Tuning a minibinder against an excisionase-family protein

The starting design is a helical minibinder of 94 residues, modelled against a small patch of strands and loops on its target, an excisionase-family DNA binding domain-containing protein from Actinomycetes. Every structure and binding effect here is computed, and none is measured.

Target sequence: MPVSTLNRDELLQLPAMVDLATAARALGVGRTKAYELAKSGAFPCPVLRIGTTYRVRTADLLRLVGIERQQPGSEDPPARTDT

Starting design: SNEARRREASLIALYDISTAVRRGELSPRELRRRLVRQRRILRELLREAERRGGDGSPAVVAAIRELREVLRAVERLIEAADDGDQARVIRIFQ

This is the structural model for those sequences.
């Protein structure tokens, strides 16, 4: 993963949903590249795209940059509300 | 604020719906049911925001604009679900 332009404390302070520009900063990628990846379906985690709104879940960003939170369950896909 | 939290919760719900659609995990009836719930919540949030938007602060104006756009898209999704047009549902989320 590229080095994030946000430090660990800043990443942990993000709201649950962030815009694509903030997601790009979290992943250390340029804004233009982030939009290209989102539009092509190559963004490394799911992107809500509804109307002109792009949103990314912070939990997915934290997982990608290697910041793990204490989860009550396991890394299983079923019934998980995070990703 | 309470309105900001409710708006965020609705976006999280839509995010989960879009993910489930991409994974083929929702029946058309369940998809419609979840979307109708979000339409009701978004309509309430928009009405509340419009009642308070008299001062025209940039944050309130932006929130109203986003709510209108998201609500319009949700209404189109419900229409697509009612028509049985799964391809259109996927297209609207992309």
């Amino acid at each position: 993963m590229p080095v994030s332009t946000l430090n660990r404390d800043e990443l942990l302070q993000l709201p649950a949903m962030v815009d694509l520009a903030t997601a790009a900063r979290a992943l250390g990628v340029g804004r233009t590249k982030a939009y290209e990846l989102a539009k092509s379906g190559a963004f490394p985690c799911p992107v809500l795209r509804i109307g002109t709104t792009y949103r990314v879940r912070t939990a997915d960003l934290l997982r990608l940059v290697g910041i793990e939170r204490q989860q009550p369950g396991s890394e299983d896909p079923p019934a998980r509300t995070d990703t | 604020s309470n309105e900001a939290r409710r708006r965020e919760a609705s976006l999280i719900a839509l995010y989960d719906i879009s993910t489930a659609v991409r994974r083929g995990e929702l029946s058309p009836r369940e998809l419609r049911r979840r979307l109708v719930r979000q339409r009701r919540i978004l309509r309430e949030l928009l009405r509340e925001a419009e009642r308070r938007g008299g001062d025209g602060s940039p944050a309130v104006v932006a929130a109203i604009r986003e709510l209108r756009e998201v609500l319009r898209a949700v209404e189109r999704l419900i229409e697509a679900a009612d028509d049985g047009d799964q391809a259109r549902v996927i297209r609207i989320f992309q």

On the binder's first helix, Glu8 hydrogen-bonds to the backbone of target Ala16 and Met17, Ile12 and Leu14 rest on target Met17 and Leu48 respectively, and Asp16 forms a salt bridge with target Arg57. Binder Tyr15 lies across several residues and hydrogen-bonds to target Asp60 and the Pro46 backbone. On the third helix, Glu66 pairs with target Arg55, while Val70 and Ala73 cover target Ile50. On the fourth, Phe93 meets target Leu48.

Each round mutates the baseline, the best binder so far, which changes only when a variant beats it.

Round 1. How would you characterise the impact of Asp16Thr/Leu77Asp on the bound state? Prediction: it is greatly destabilised. No reliable pose emerges. Threonine cannot keep the salt bridge to target Arg57, and the new aspartate puts a charge near the target's hydrophobic Ile50. Either could be responsible.

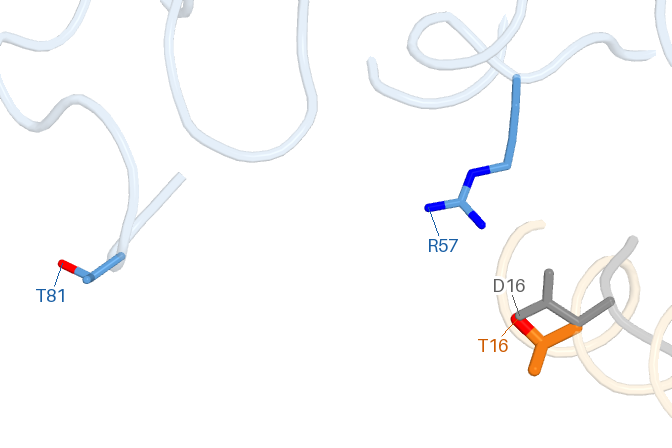
Asp16Thr near target Arg57 and Thr81, with the old side chain gray, the new one orange and target residues blue. Throughout, dashed lines are the polar contacts of just the one model drawn; the description keeps to bonds found in a majority of the models.

Round 2. True or false: Glu8Met/Leu11Val strengthens predicted binding. Prediction: false; binding gets weaker. Binder Glu8 gives up its polar group, and Leu11, which grazes target Met17, Leu48 and Arg55, is shortened. The variant's placement is too uncertain to blame either mutation.

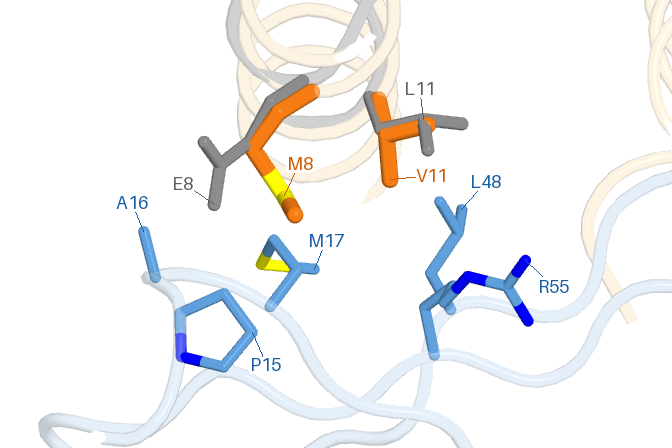
Glu8Met/Leu11Val with target Pro15, Ala16, Met17, Leu48 and Arg55.

Round 3. Does Ile12Phe/Gln94Arg help or harm modelled binding? Prediction: neither, really. The phenylalanine keeps contact with target Met17 and adds Ala16, to no evident benefit. The binder's last residue still hydrogen-bonds to target Arg49 through its backbone, which needs no particular side chain. The baseline stays.

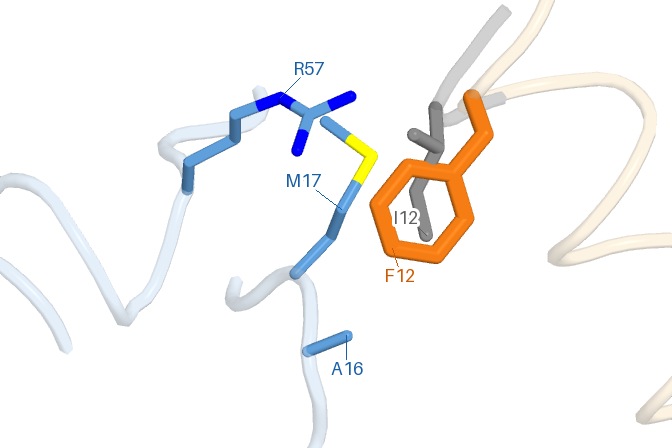
Ile12Phe with target Ala16, Met17 and Arg57.

Round 4. Characterise the effect of Ile12Phe/Ser18Lys/Ile41Arg on predicted binding. Prediction: unfavourable; binding suffers. The model finds no dependable arrangement. Since Phe12 is tolerated in round 3, suspicion falls on the new positive charges, one beside target Leu48 and one on the binder's second helix, away from the interface.

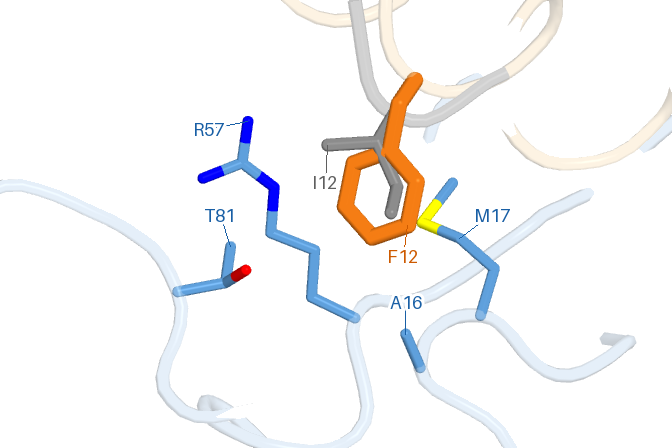
Ile12Phe with target Ala16, Met17, Arg57 and Thr81.

Round 5. Could you tell me whether Leu11Val/Ile12Glu/Ala73Leu improves the computed affinity? Prediction: yes, it improves greatly. Binder Val11 settles against target Ile50 and Arg55, while Glu12 keeps the contact with target Met17 and adds a salt bridge to Arg57. Binder Leu73 only skims the target strand. Binder Glu8 also shifts, losing its bond to target Ala16 and pairing with Arg55. Better charge matching and a closer fit plausibly contribute, though neither is isolated. All three mutations enter the baseline.

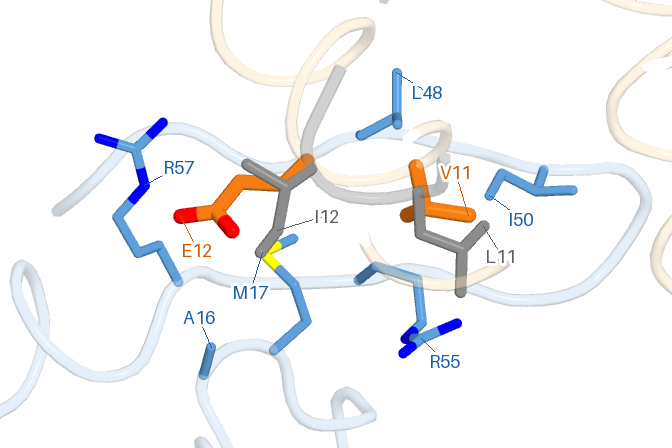
Leu11Val/Ile12Glu with target Ala16, Met17, Leu48, Ile50, Arg55 and Arg57.

Round 6. What does Glu12Lys/Asp16Arg/Leu73Ile do to the bound state? Prediction: it destabilises it severely. No trustworthy pose remains. Both acidic partners of target Arg57 become positive, so repulsion is a likely cause, although the isoleucine's share is unknown.

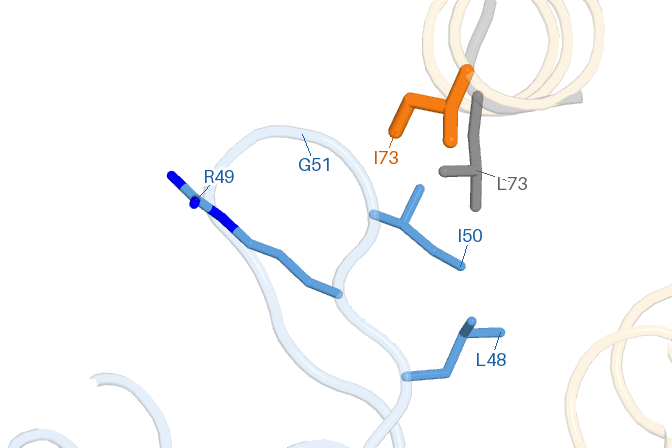
Leu73Ile laid onto the baseline's pose, with target Leu48, Arg49, Ile50 and Gly51.

Round 7. True or false: Arg5Glu/Val60Phe/Glu69Arg tightens modelled binding. Prediction: false; binding weakens. Binder positions 5 and 60 make no lasting contact before or after. Position 69 brushes target Ile50 and Gly51 as glutamate, and Ile50 and Thr53 as arginine. These faint contacts do not explain the loss.

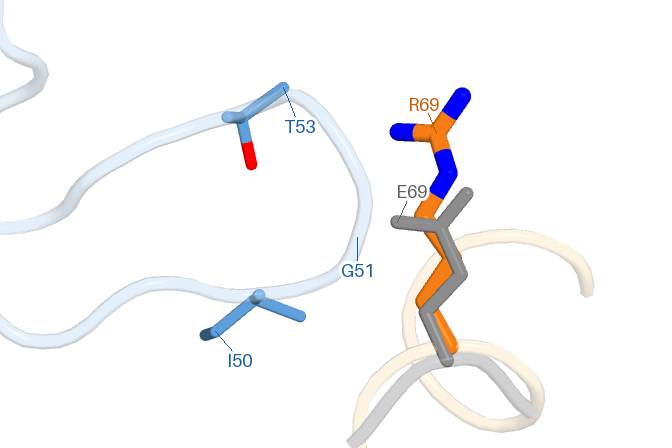
Glu69Arg with target Ile50, Gly51 and Thr53.

Round 8. Tell me plainly whether Glu8Ser/Glu69Gln/Leu73Tyr helps or harms predicted binding. Prediction: it harms it badly. Binder Tyr73 sits more firmly on target Leu48 and Ile50 than leucine does, and Gln69 remains peripheral. Binder Ser8, however, loses the salt bridge to target Arg55 and offers nothing in its place. Extra packing at one site evidently does not guarantee a better design.

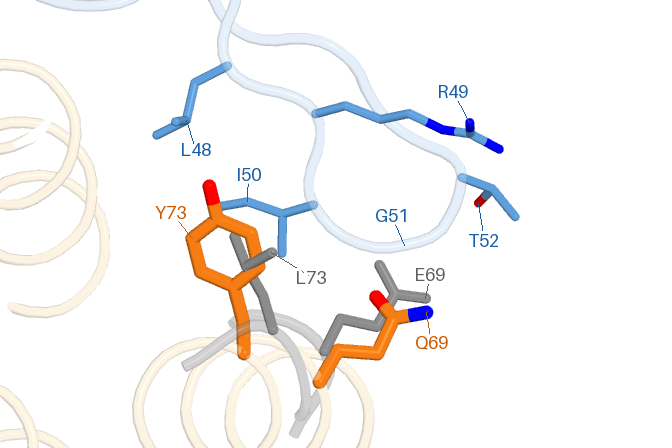
Leu73Tyr/Glu69Gln with target Leu48, Arg49, Ile50, Gly51 and Thr52.

Round 9. Characterise the effect of Glu66Val/Gln94Val on computed binding. Prediction: very unfavourable. Binder Val66 hardly reaches target Arg55, and Glu8 lets go of it too, so that arginine loses both salt bridges. This probably outweighs a new backbone hydrogen bond between binder Phe93 and target Arg49. Binder position 94 stays in light contact only.

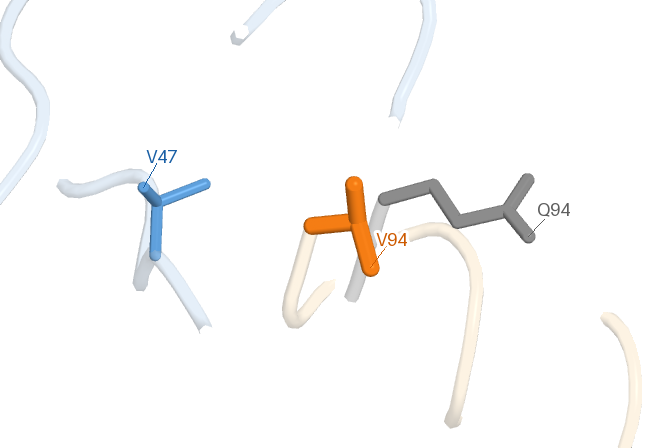
Gln94Val with target Val47.

Round 10. Could you say whether Asp16Trp raises the modelled affinity? Prediction: no, it drops sharply. The tryptophan lies against target Arg57 but cannot balance its charge, and the bridge from binder Glu8 to target Arg55 also disappears. As a lone mutation, this suggests that bulk is a poor substitute for the aspartate.

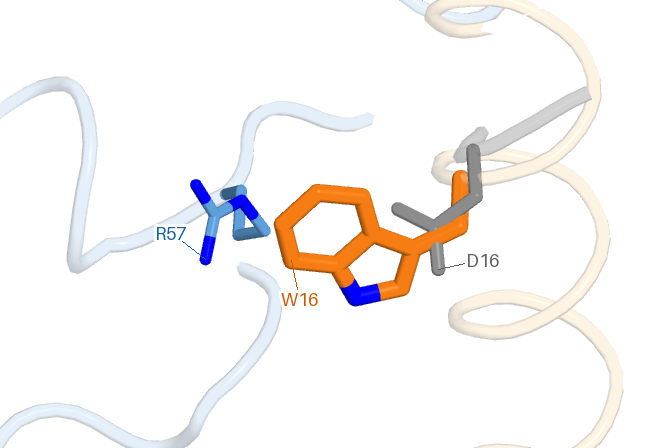
Asp16Trp with target Arg57.

Round 11. How would you describe the impact of Glu12Asp/Tyr15His/Asp16Met on the bound state? Prediction: it is strongly destabilised. Binder Asp12 still pairs with target Arg57 but leaves Met17. Binder His15 covers less of the target than tyrosine and lacks its hydrogen bonds. Binder Met16 forfeits the salt bridge to target Arg57, and Glu8 loses its own to target Arg55. The damage may well be shared.

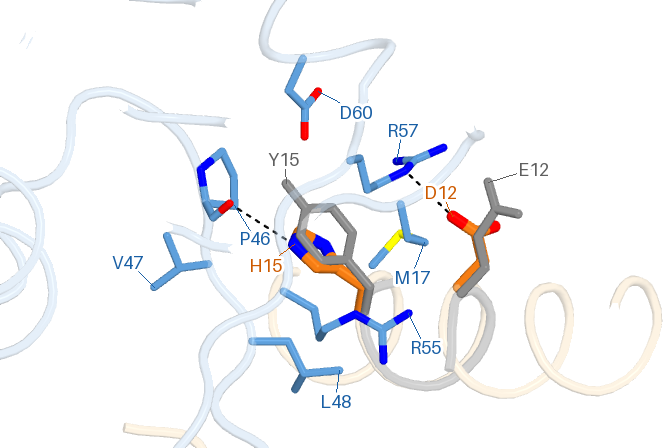
Tyr15His/Glu12Asp with target Met17, Pro46, Val47, Leu48, Arg55, Arg57 and Asp60.

Round 12. True or false: Glu8Pro strengthens predicted binding. Prediction: false; binding gets much weaker. The binder has no convincing placement. Proline removes the partner of target Arg55 and, lacking a backbone amide hydrogen, may also distort the binder's first helix.

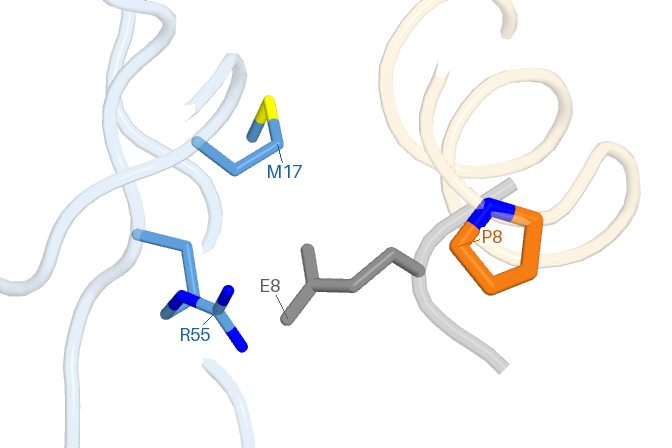
Glu8Pro laid onto the baseline's pose, with target Met17 and Arg55.

Round 13. Does Glu8Met/Ile78Leu/Gln86Ala help or harm computed binding? Prediction: it helps. Binder Met8 trades the salt bridge to target Arg55 for hydrophobic packing on Pro15 and Met17, so that bridge is replaceable. The other two positions make no persistent contact, which makes methionine the likeliest contributor, though it is not tested alone. Met8 and Val11 also appear together in round 2, so their value seems to depend on the rest of the binder, perhaps Glu12. All three mutations join the baseline.

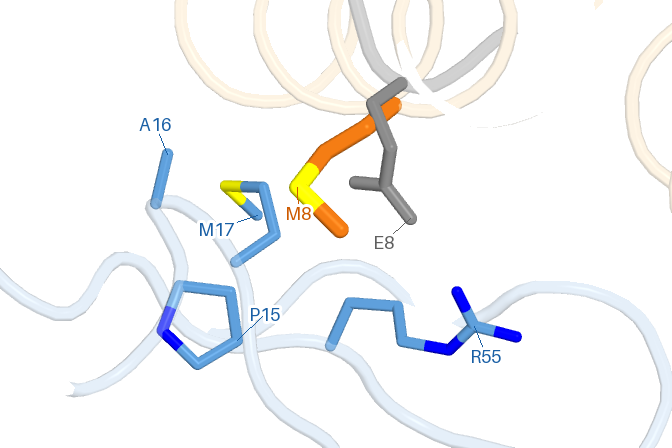
Glu8Met with target Pro15, Ala16, Met17 and Arg55.

Round 14. Characterise the effect of Thr19Ile/Ile90Ala on modelled binding. Prediction: favourable; binding improves. Where binder Thr19 only grazes target Pro46, isoleucine rests against its nonpolar ring. That is a plausible source of the gain, although an indirect effect of binder position 90, which stays off the target, cannot be excluded. Both mutations carry forward.

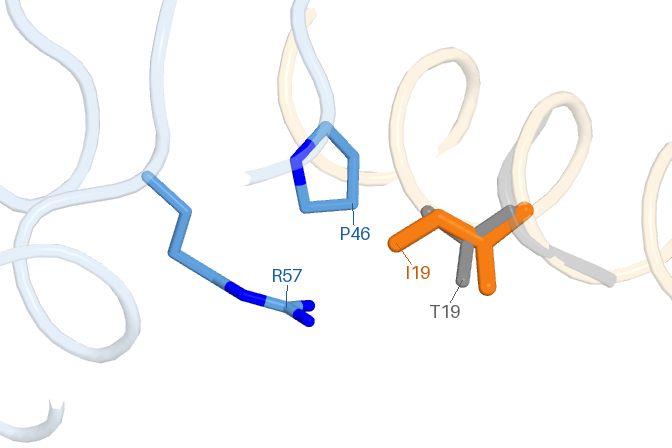
Thr19Ile with target Pro46 and Arg57.

Round 15. Could you tell me whether Tyr15Leu improves the predicted affinity? Prediction: yes, it improves. Leucine retains the packing on target Pro46, Val47, Leu48 and Arg57, while giving up Met17, Val56 and both of tyrosine's hydrogen bonds. The gain belongs to this mutation alone, yet no added contact explains it. Perhaps a compact, wholly nonpolar side chain fits here more comfortably. Leu15 enters the baseline.

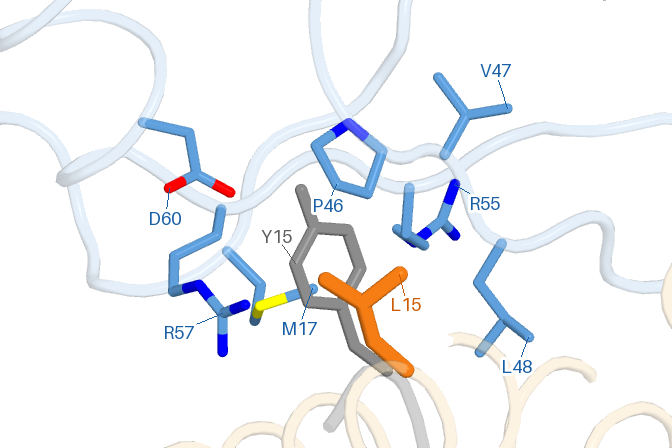
Tyr15Leu with target Met17, Pro46, Val47, Leu48, Arg55, Arg57 and Asp60.

Round 16. What is the impact of Leu15Val/Leu73Lys on the bound state? Prediction: it is heavily destabilised. The shorter binder Val15 no longer reaches target Pro46 or Val47. Binder Lys73 hydrogen-bonds to the backbone of target Arg49, but brings positive charge to an arginine-rich surface. Binder Met8 also slips off target Pro15, and Glu12 loses its bridge to target Arg57, suggesting a wider disturbance.

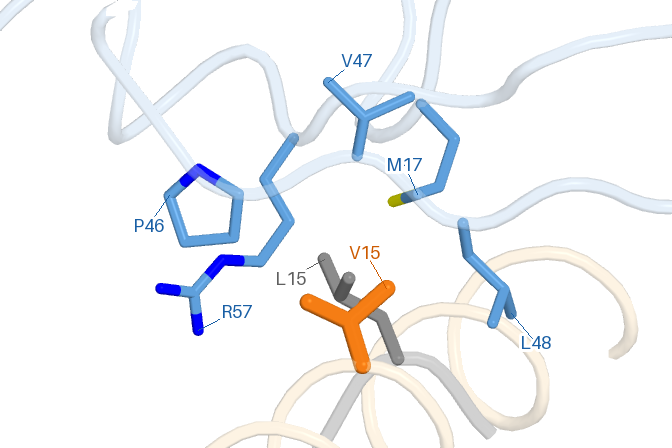
Leu15Val with target Met17, Pro46, Val47, Leu48 and Arg57.

Round 17. True or false: Asp16Phe strengthens computed binding. Prediction: false; binding gets weaker. As with tryptophan, a ring lies against target Arg57 in place of the salt bridge. This second lone substitution again points to the value of the aspartate's charge.

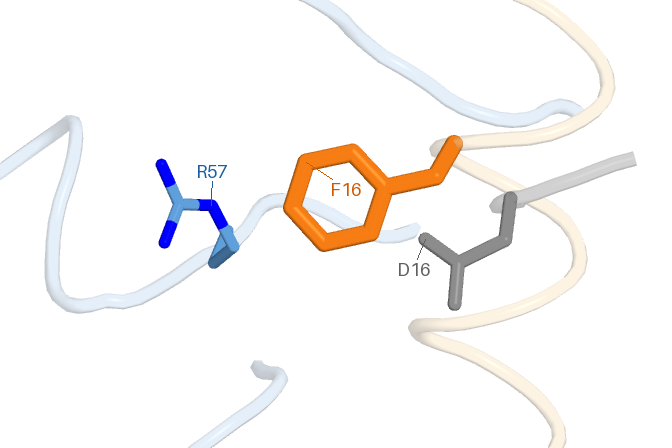
Asp16Phe with target Arg57.

Round 18. Tell me plainly whether Asp16Glu/Glu66Ile/Phe93Tyr helps or harms modelled binding. Prediction: it harms it severely. No credible pose is found. Binder Ile66 removes the remaining acidic partner of target Arg55, Glu16 keeps its charge but is longer, and Tyr93 adds a hydroxyl near target Leu48. The first echoes round 9, but the three cannot be separated.

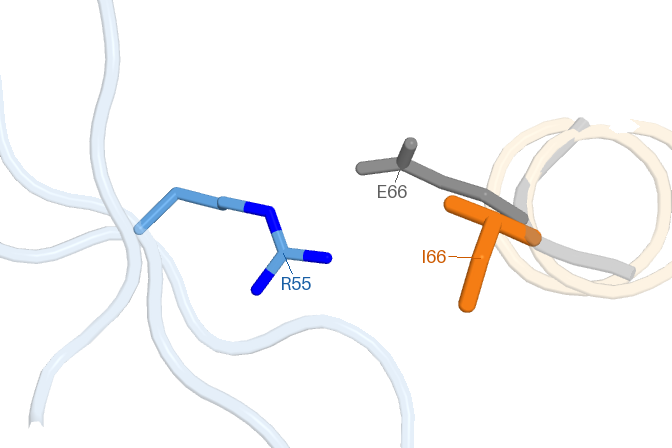
Glu66Ile laid onto the baseline's pose, with target Arg55.

The best design is the baseline from round 15, carrying Glu8Met/Leu11Val/Ile12Glu/Tyr15Leu/Thr19Ile/Ala73Leu/Ile78Leu/Gln86Ala/Ile90Ala. It is predicted to bind far better than the start, with a confidently modelled interface.

Final design: SNEARRRMASVEALLDISIAVRRGELSPRELRRRLVRQRRILRELLREAERRGGDGSPAVVAAIRELREVLRLVERLLEAADDGDAARVARIFQ

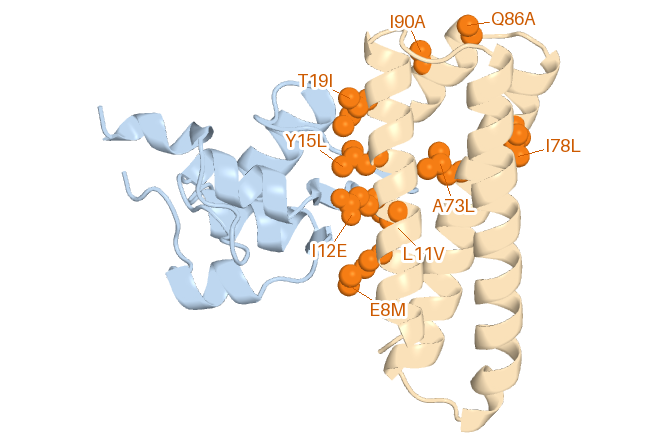
The whole final complex, with the target pale blue, the binder pale orange and side chains that differ from the start as orange spheres.

The predictions favour a binder that covers the target's hydrophobic patch and meets two of its arginines with acids. Binder Glu12 and Asp16 pair with target Arg57, and binder Glu66 with target Arg55. The evidence is firmest for Asp16, since every variant that replaces it fares worse, including two that change nothing else.

For packing, they favour medium-sized nonpolar side chains: binder Met8 on target Pro15 and Met17, Val11 on target Met17, Ile50 and Arg55, Leu15 across target Pro46 to Leu48, and Ile19 on target Pro46. Of these, only Leu15 is tested alone. Binder Val70 on target Ile50 and Phe93 on target Leu48 complete the interface.

They argue against proline at binder position 8 and aromatic rings at 16. Less certainly, because these changes come in combinations, they also disfavour positive charges facing the target's arginines, losing the acid at binder position 66, and shrinking position 15 to valine.